A tryptophan, the only one in the target, sits on a helix among phenylalanines and methionines at the binding site. The target is an HTH arsR-type domain-containing protein, or possibly one domain of it, and the binder is a helical minibinder of 88 residues.

Target sequence: MNLRRDVFQAIADPTRRSILLLLTTQSMTAGAIASNFDTARPTVSKHLQILTECELLRQEQQGREIYYHFNPNKIKEIAEFIEPFRKMWDTKFNKLEEVMKNYKKE

Starting binder: QSEEEAAIIIAIIAYMLHEQYEKVEDGEQKEIIKKVIKALAKAVEKNPDVKGLIKALKSAIKEYKDKMSKDVYKFFISILNFLESFAQ

Folding the sequences together gives this model.
Amino acid sequence: MNLRRDVFQAIADPTRRSILLLLTTQSMTAGAIASNFDTARPTVSKHLQILTECELLRQEQQGREIYYHFNPNKIKEIAEFIEPFRKMWDTKFNKLEEVMKNYKKE
Amino acid sequence: QSEEEAAIIIAIIAYMLHEQYEKVEDGEQKEIIKKVIKALAKAVEKNPDVKGLIKALKSAIKEYKDKMSKDVYKFFISILNFLESFAQ
Repeated sequence: MNLRRDVFQAIADPTRRSILLLLTTQSMTAGAIASNFDTARPTVSKHLQILTECELLRQEQQGREIYYHFNPNKIKEIAEFIEPFRKMWDTKFNKLEEVMKNYKKE
Repeated sequence: QSEEEAAIIIAIIAYMLHEQYEKVEDGEQKEIIKKVIKALAKAVEKNPDVKGLIKALKSAIKEYKDKMSKDVYKFFISILNFLESFAQ
């Protein structure tokens, strides 16, 4: 399996990116996630399955409910994986590194 | 370039937002971060490019600026500056 390809395909969908952002601050059930979208969207459960299979999310069962959690370690792997190509995106990667440095400084 | 680049940028920002949220101890500041993130998530769903995200972040910063701590404000400004480096 090409880990990069599976993850990049998973985040190519705007709804899946929105779900990821939403989960950065809290775990949520599929129903709670779905209530945050006001369009006639594809099934949120299918999006959650895709994100979970590539490990961008992980599941936690609490009784009869399944809570979805953001997996920061997997996202960190994506950032580290593209580091060898950073020089090919000169100003953009320098700005990213500056922001991450300022973030950690706090 | 455009869609793939935006997807990577948003994934990196998601990581940074998560880490900042975990580091902030003040409950009111945590709630402000959650509100800004909700606005960003909604913007990303409707418009997959970086320009839409910049617009949403600018609006959210303006809306919550008076309630943001100095550190939370500087963090969001840093994110905004990072995003603007990719806009054409």

Every structure and binding outcome here comes from computation, not measurement. Each mutant is built on, and compared with, the best design so far, called the incumbent.

## Mutant 1

Problem: What does changing the binder's proline 48 to threonine do?

Solution: The swap is predicted to be harmless, and the incumbent stays. This loop proline rests on target Pro14, whereas threonine finds no lasting partner. Binder Asn47 takes over Pro14 and hydrogen-bonds to target Arg17, perhaps offsetting that loss and the hydrogen bonds that binder Glu45 gives up.

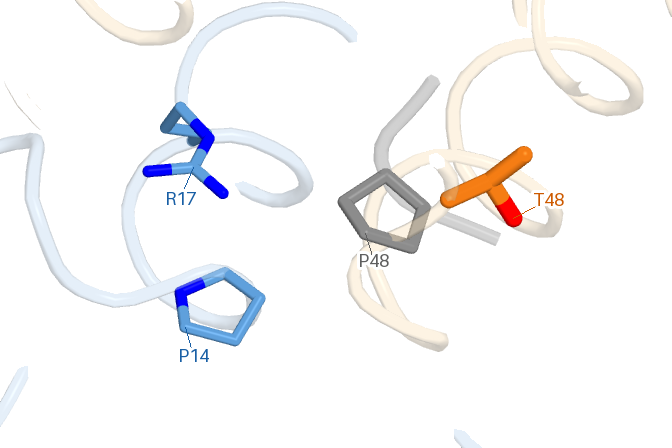
Proline 48 to threonine near target Pro14 and Arg17, with the old side chain gray, the new one orange and target residues blue. Here and below, any dashes link polar atoms that lie close in one sampled model; a bond that most other predictions lack is treated as absent in the text.

## Mutant 2

Problem: How does the binder fare with isoleucine 8 to alanine and phenylalanine 86 to tyrosine?

Solution: Computed binding is essentially unchanged, so neither swap is kept. In helix 1, the shorter alanine holds on to target Ile82 but no longer reaches target Phe8. In helix 4, the ring at 86 trades target Lys92 for Trp89. Both swaps may be tolerated, or their effects may cancel.

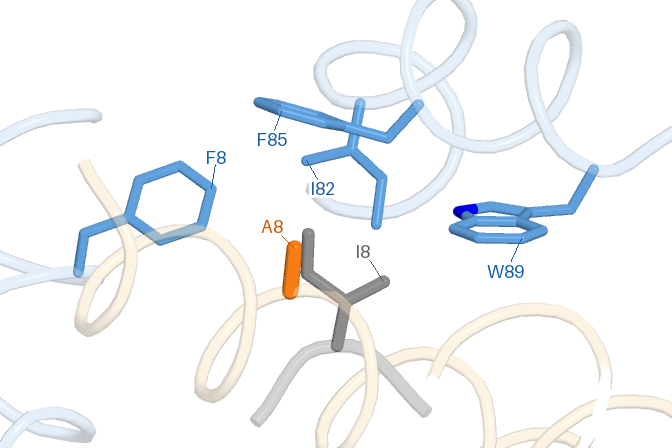
Isoleucine 8 to alanine, with target Phe8, Ile82, Phe85 and Trp89.

## Mutant 3

Problem: What follows from glutamine 20 to phenylalanine in the binder's helix 1?

Solution: The mutant outperforms the incumbent by a wide margin in silico and replaces it. Glutamine only grazes target Tyr103, while phenylalanine packs against it, offering a flat, nonpolar face that probably suits the tyrosine ring better than an amide.

The whole binder also shifts. Its Met16 meets target Phe93 and its Phe82 meets target Lys92, while its Glu45 loses hydrogen bonds and its Pro48 leaves target Pro14. The gain may reflect this new seating as well as the ring itself.

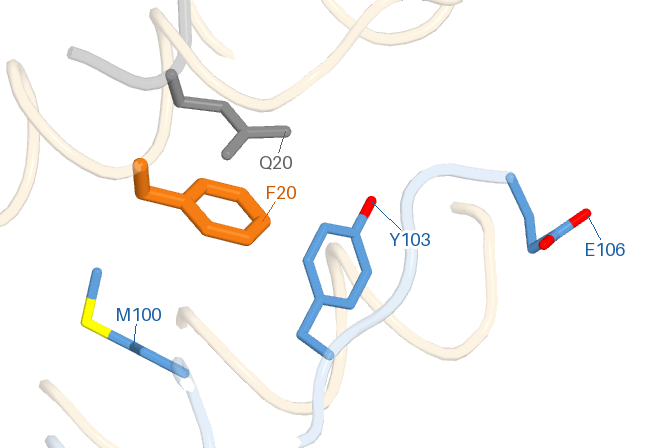
Glutamine 20 to phenylalanine, with target Met100, Tyr103 and Glu106.

## Mutant 4

Problem: With Phe20 in place, what comes of the binder's isoleucine 9 to valine and serine 85 to methionine?

Solution: Computed binding goes down sharply, and the pair is dropped. Position 9 has no persistent target contact with either residue. In helix 4, Ser85 lies against target Lys92, but methionine settles on target Met88 instead. The longer side chain may fit poorly, though this mutant cannot separate the swaps.

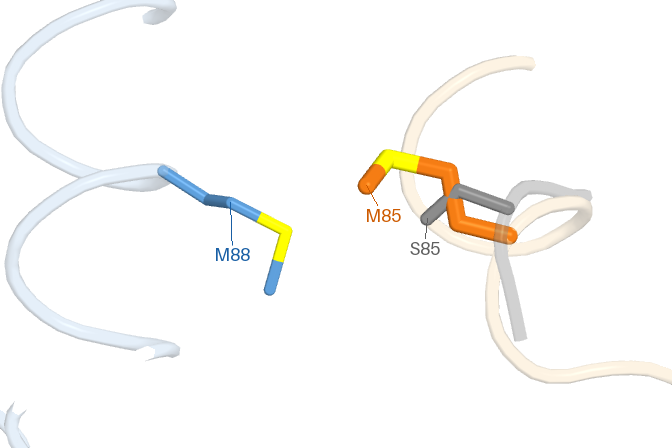
Serine 85 to methionine beside target Met88, with the old binder laid onto the new pose.

## Mutant 5

Problem: Where do the binder's tyrosine 21 to isoleucine and glutamate 45 to glutamine lead?

Solution: Together they are predicted to be very harmful. Isoleucine keeps the tyrosine's contact with target Thr25, but nearby binder His18 loses its hydrogen bond to the backbone of target Thr24. In helix 2, Gln45 stays on target Phe37 and adds hydrogen bonds to target Ser18 and Thr39. The lost histidine bond could matter more than these gains, but neither swap is tested alone.

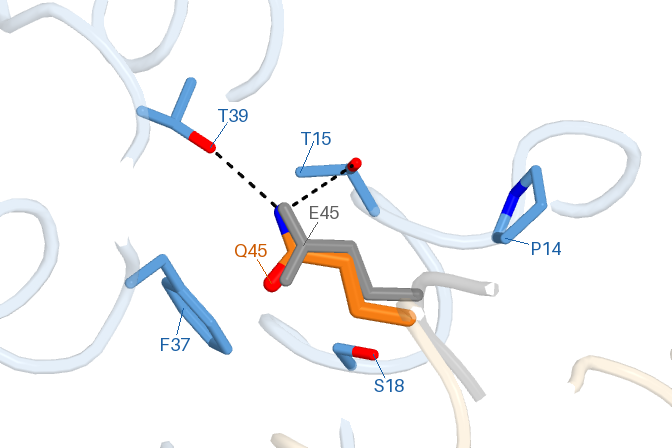
Glutamate 45 to glutamine, with target Pro14, Thr15, Ser18, Phe37 and Thr39.

## Mutant 6

Problem: What is the effect of alanine 7 to leucine in the binder's helix 1?

Solution: This mutant underperforms in silico. Alanine sits against target Ile11 and Arg17; leucine keeps Ile11 but exchanges Arg17 for target Ala12. One turn along, binder Ile10 comes away from target Arg17 and Leu21. The added bulk seems to rearrange the packing without improving it.

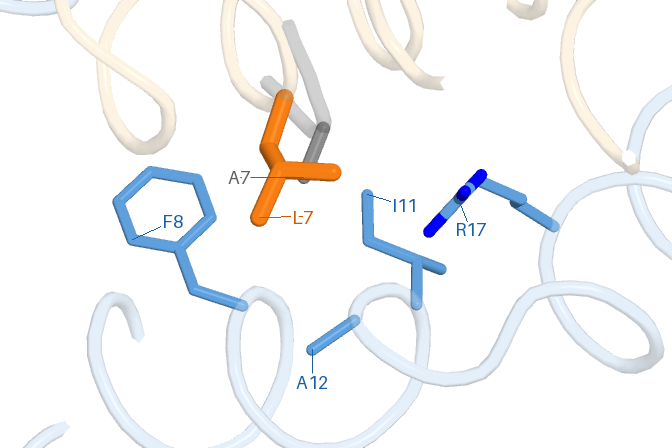
Alanine 7 to leucine, with target Phe8, Ile11, Ala12 and Arg17.

## Mutant 7

Problem: How does a charge reversal, the binder's glutamate 4 to arginine, turn out?

Solution: Computed binding goes down. Glutamate, near the start of helix 1, has no stable partner, and arginine merely brushes target Phe8. The contacts do not explain the decline, although a positive charge is generally less favorable at a helix's amino end.

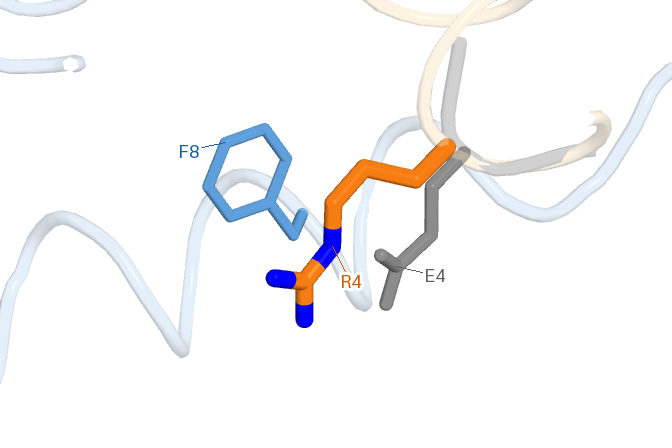
Glutamate 4 to arginine beside target Phe8.

## Mutant 8

Problem: What happens with glutamate 25 to glutamine and phenylalanine 86 to leucine in the binder?

Solution: The combination is predicted to be harmful. In the loop after helix 1, Gln25 packs against target Lys105, which glutamate hardly reaches. Leu86 touches target Trp89 but abandons target Phe85 and Met88. Losing the ring may be the cost, since tyrosine is tolerated here in mutant 2, but both tests include a second swap.

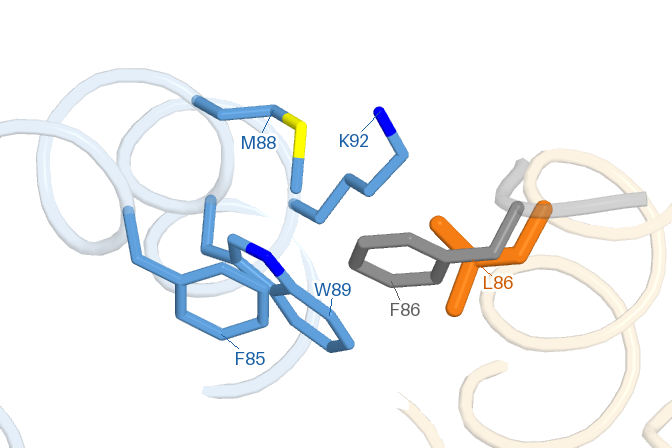
Phenylalanine 86 to leucine, with target Phe85, Met88, Trp89 and Lys92.

## Mutant 9

Problem: What does the binder's serine 85 to methionine do by itself?

Solution: It underperforms badly in silico. Methionine lies against target Lys92, just as serine does, but binder Phe82 loses its contact with that lysine. A small residue appears to fit this spot better, and this swap could account for mutant 4 without any contribution from valine.

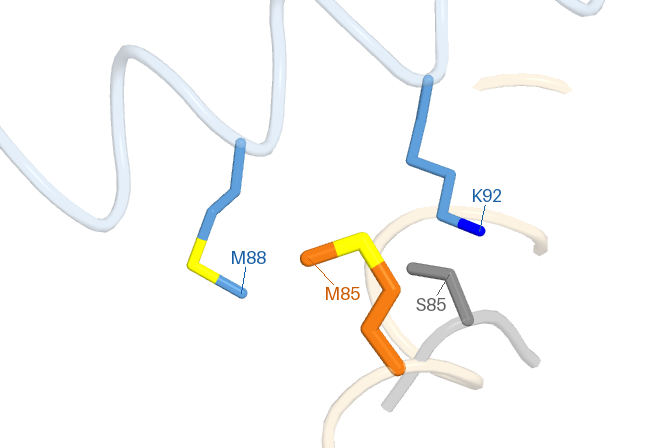
Serine 85 to methionine, with target Met88 and Lys92.

## Mutant 10

Problem: What results from the binder's tyrosine 21 to glutamine and phenylalanine 75 to valine?

Solution: Computed binding falls. In helix 4, Val75 packs on target Val99, where phenylalanine only skims target Met100. Gln21 still touches target Thr25, yet binder His18 again loses its bond to the target's Thr24 backbone. That loss accompanies both replacements of Tyr21, suggesting that the ring helps position the histidine, though neither is isolated.

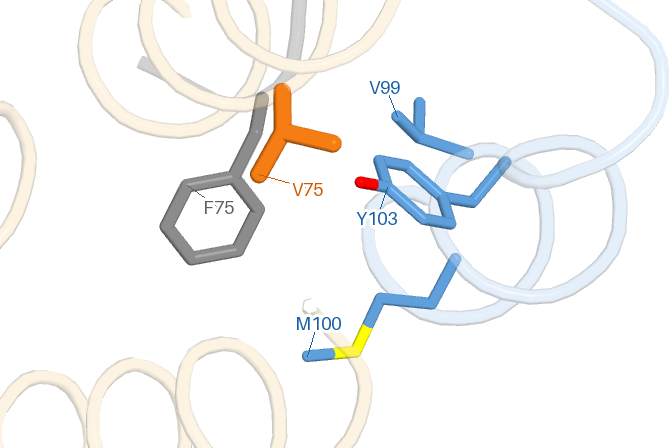
Phenylalanine 75 to valine, with target Val99, Met100 and Tyr103.

## Mutant 11

Problem: How does serine 78 to methionine in the binder's helix 4 compare?

Solution: The swap is predicted to be strongly harmful. Serine sits at the fringe of target Leu96 and Val99, and methionine packs against Leu96. That looks like a good hydrophobic match, so the contacts leave the result unexplained. Perhaps the helix needs a small residue here to sit well.

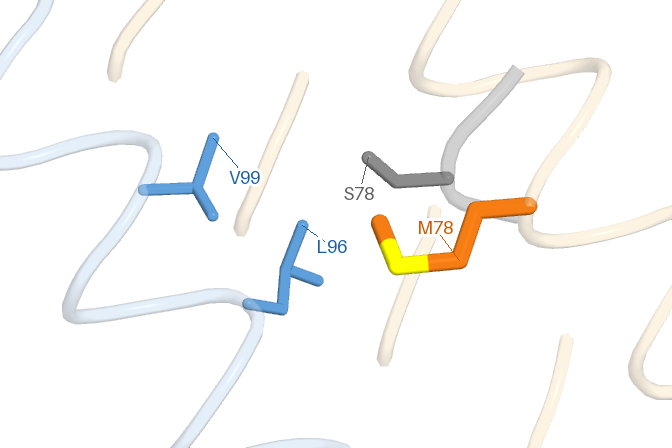
Serine 78 to methionine, with target Leu96 and Val99.

## Mutant 12

Problem: What does valine 44 to threonine change in the binder's helix 2?

Solution: Computed binding goes down. Valine nestles against target Arg17, Ser18 and Leu21, while threonine only skirts them and target Pro14. The two side chains are similar in shape, but threonine has a hydroxyl in place of a methyl, which probably suits the leucine and the arginine's carbon chain less well.

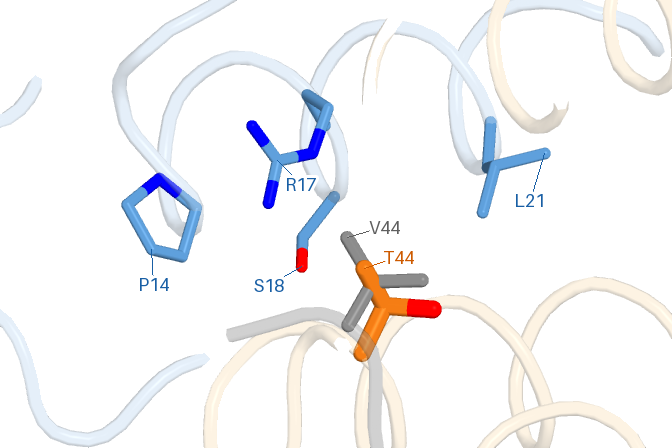
Valine 44 to threonine, with target Pro14, Arg17, Ser18 and Leu21.

## Mutant 13

Problem: What is the result of the binder's glutamate 5 to alanine?

Solution: The mutant underperforms in silico. Either residue at this helix 1 position makes only glancing contact with target Phe85, and binder Pro48 even regains target Pro14. The contacts offer no clear cause.

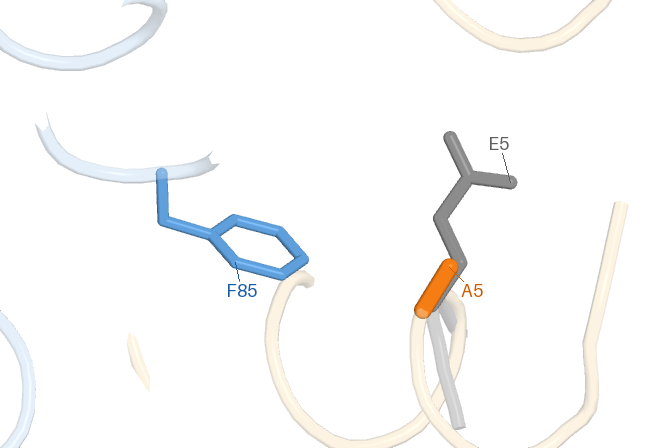
Glutamate 5 to alanine beside target Phe85.

## Mutant 14

Problem: How do alanine 11 to leucine and phenylalanine 82 to tyrosine affect the binder?

Solution: Computed binding goes up, and this mutant becomes the incumbent. In helix 1, alanine scarcely reaches target Ile11 and Ile75, whereas leucine packs against both and against target Phe85, apparently filling a hydrophobic hollow. Binder Ile8 also gains target Pro84.

In helix 4, Tyr82 keeps target Lys92, adds target Leu96 and hydrogen-bonds to the backbone of target Met88, as its new hydroxyl allows. Either swap or both could supply the gain.

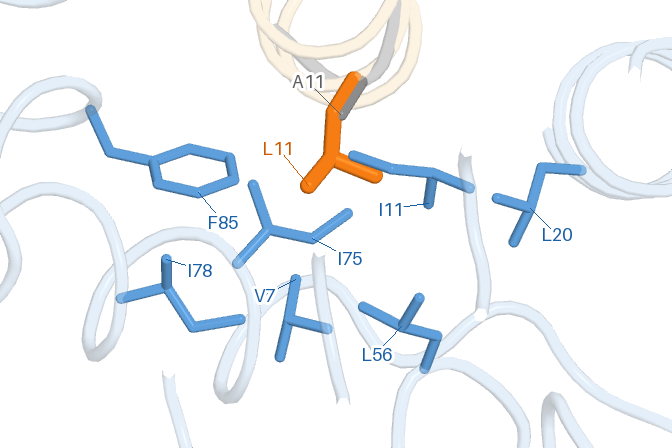
Alanine 11 to leucine, with target residues including Ile11, Ile75 and Phe85.

## Mutant 15

Problem: With Leu11 and Tyr82 added, what does the binder's alanine 7 to leucine do?

Solution: This time it is predicted to be harmless, though no better, and alanine stays. Both residues touch target Ile11. Binder Ile10 again loses target Arg17 and Leu21, but binder Leu11 picks up target Val7 and Phe8, and binder Ile12 reaches target Phe85. These gains may supply compensation that mutant 6 lacks.

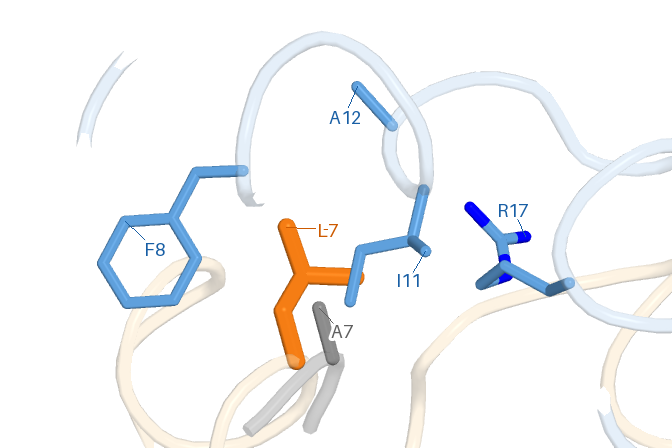
Alanine 7 to leucine in the Leu11 design, with target Phe8, Ile11, Ala12 and Arg17.

## Mutant 16

Problem: How does the binder's serine 85 to methionine fare on this incumbent?

Solution: It underperforms in silico. Target Lys92 remains its partner, but in helix 1, binder Glu4 loses target Phe8 and binder Ile8 loses target Pro84 and Met88. The details differ among the Met85 mutants, yet all are consistent with bulk here disturbing the fit.

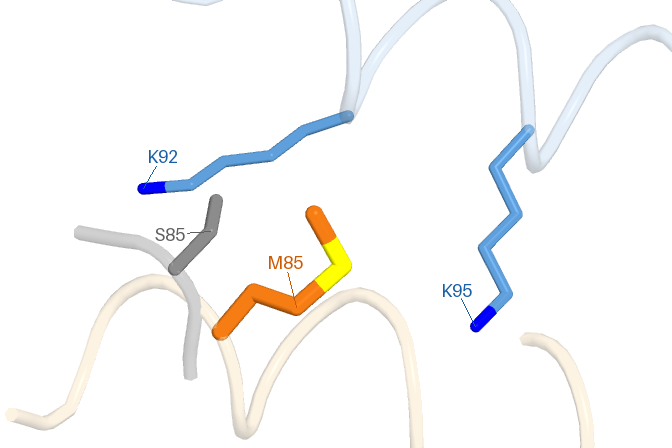
Serine 85 to methionine, with target Lys92 and Lys95.

## Mutant 17

Problem: What do tyrosine 15 to methionine and glutamate 45 to aspartate do in the binder?

Solution: The pair is predicted to be harmful and is not kept. In helix 1, Met15 retains target Pro72 and Ile75 but trades target Trp89 for Lys76. Asp45 hydrogen-bonds to target Thr15 and Ser18 and packs on target Phe37, all of which glutamate barely reaches. Meanwhile, binder Ile8 loses target Pro84 and Met88, and binder Leu11 loses target Phe85. Weaker hydrophobic packing may outweigh the polar gains, though the swaps cannot be judged separately.

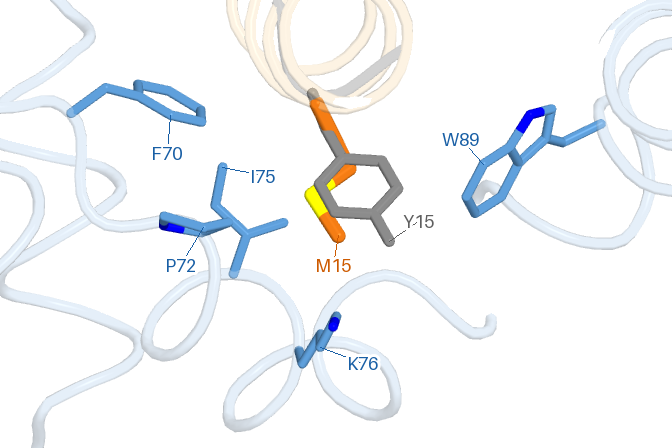
Tyrosine 15 to methionine, with target Phe70, Pro72, Ile75, Lys76 and Trp89.

## What this target wants

The best design is mutant 14, which carries glutamine 20 to phenylalanine, alanine 11 to leucine and phenylalanine 82 to tyrosine. It far outperforms the start in silico, with a confidently predicted interface.

Final binder: QSEEEAAIIILIIAYMLHEFYEKVEDGEQKEIIKKVIKALAKAVEKNPDVKGLIKALKSAIKEYKDKMSKDVYKFFISILNYLESFAQ

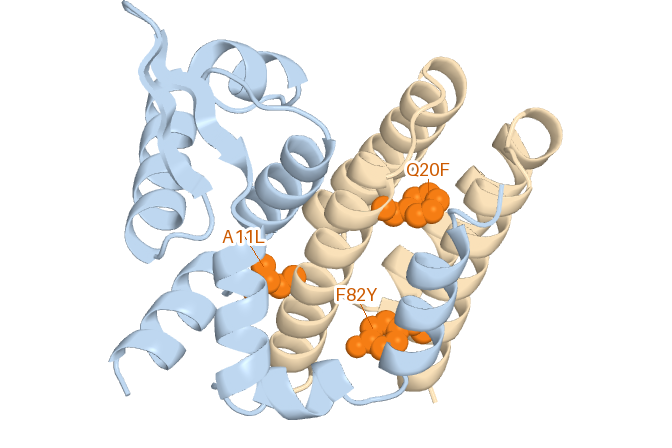
The final complex, with the target pale blue, the binder pale orange and side chains that differ from the start as orange spheres.

The predictions favor a largely hydrophobic face on binder helix 1. The clearest preference is an aromatic ring at 20, against target Tyr103 and Met100. Binder Leu11, among target Ile11, Ile75 and Phe85, is favored as a pair with Tyr82 in helix 4, which bonds to the target's Met88 backbone. Binder Ile8, Ile12 and Met16 extend the nonpolar surface, and in helix 2 a nonpolar valine at 44 suits target Arg17 and Leu21.

On weaker evidence from paired swaps, the predictions favor keeping the binder's Tyr15 against target Trp89, a ring at 86, and Tyr21 beside the His18 that bonds to the target's Thr24 backbone.

They disfavor methionine in place of the binder's small serines at 78 and 85, threonine at 44, arginine at 4 and alanine at 5. Leucine at 7 is neutral at best, and no mutant that adds hydrogen bonds at 45 comes out ahead. Extra contacts alone do not ensure better computed binding, so a larger side chain is best judged along with what its neighbors lose.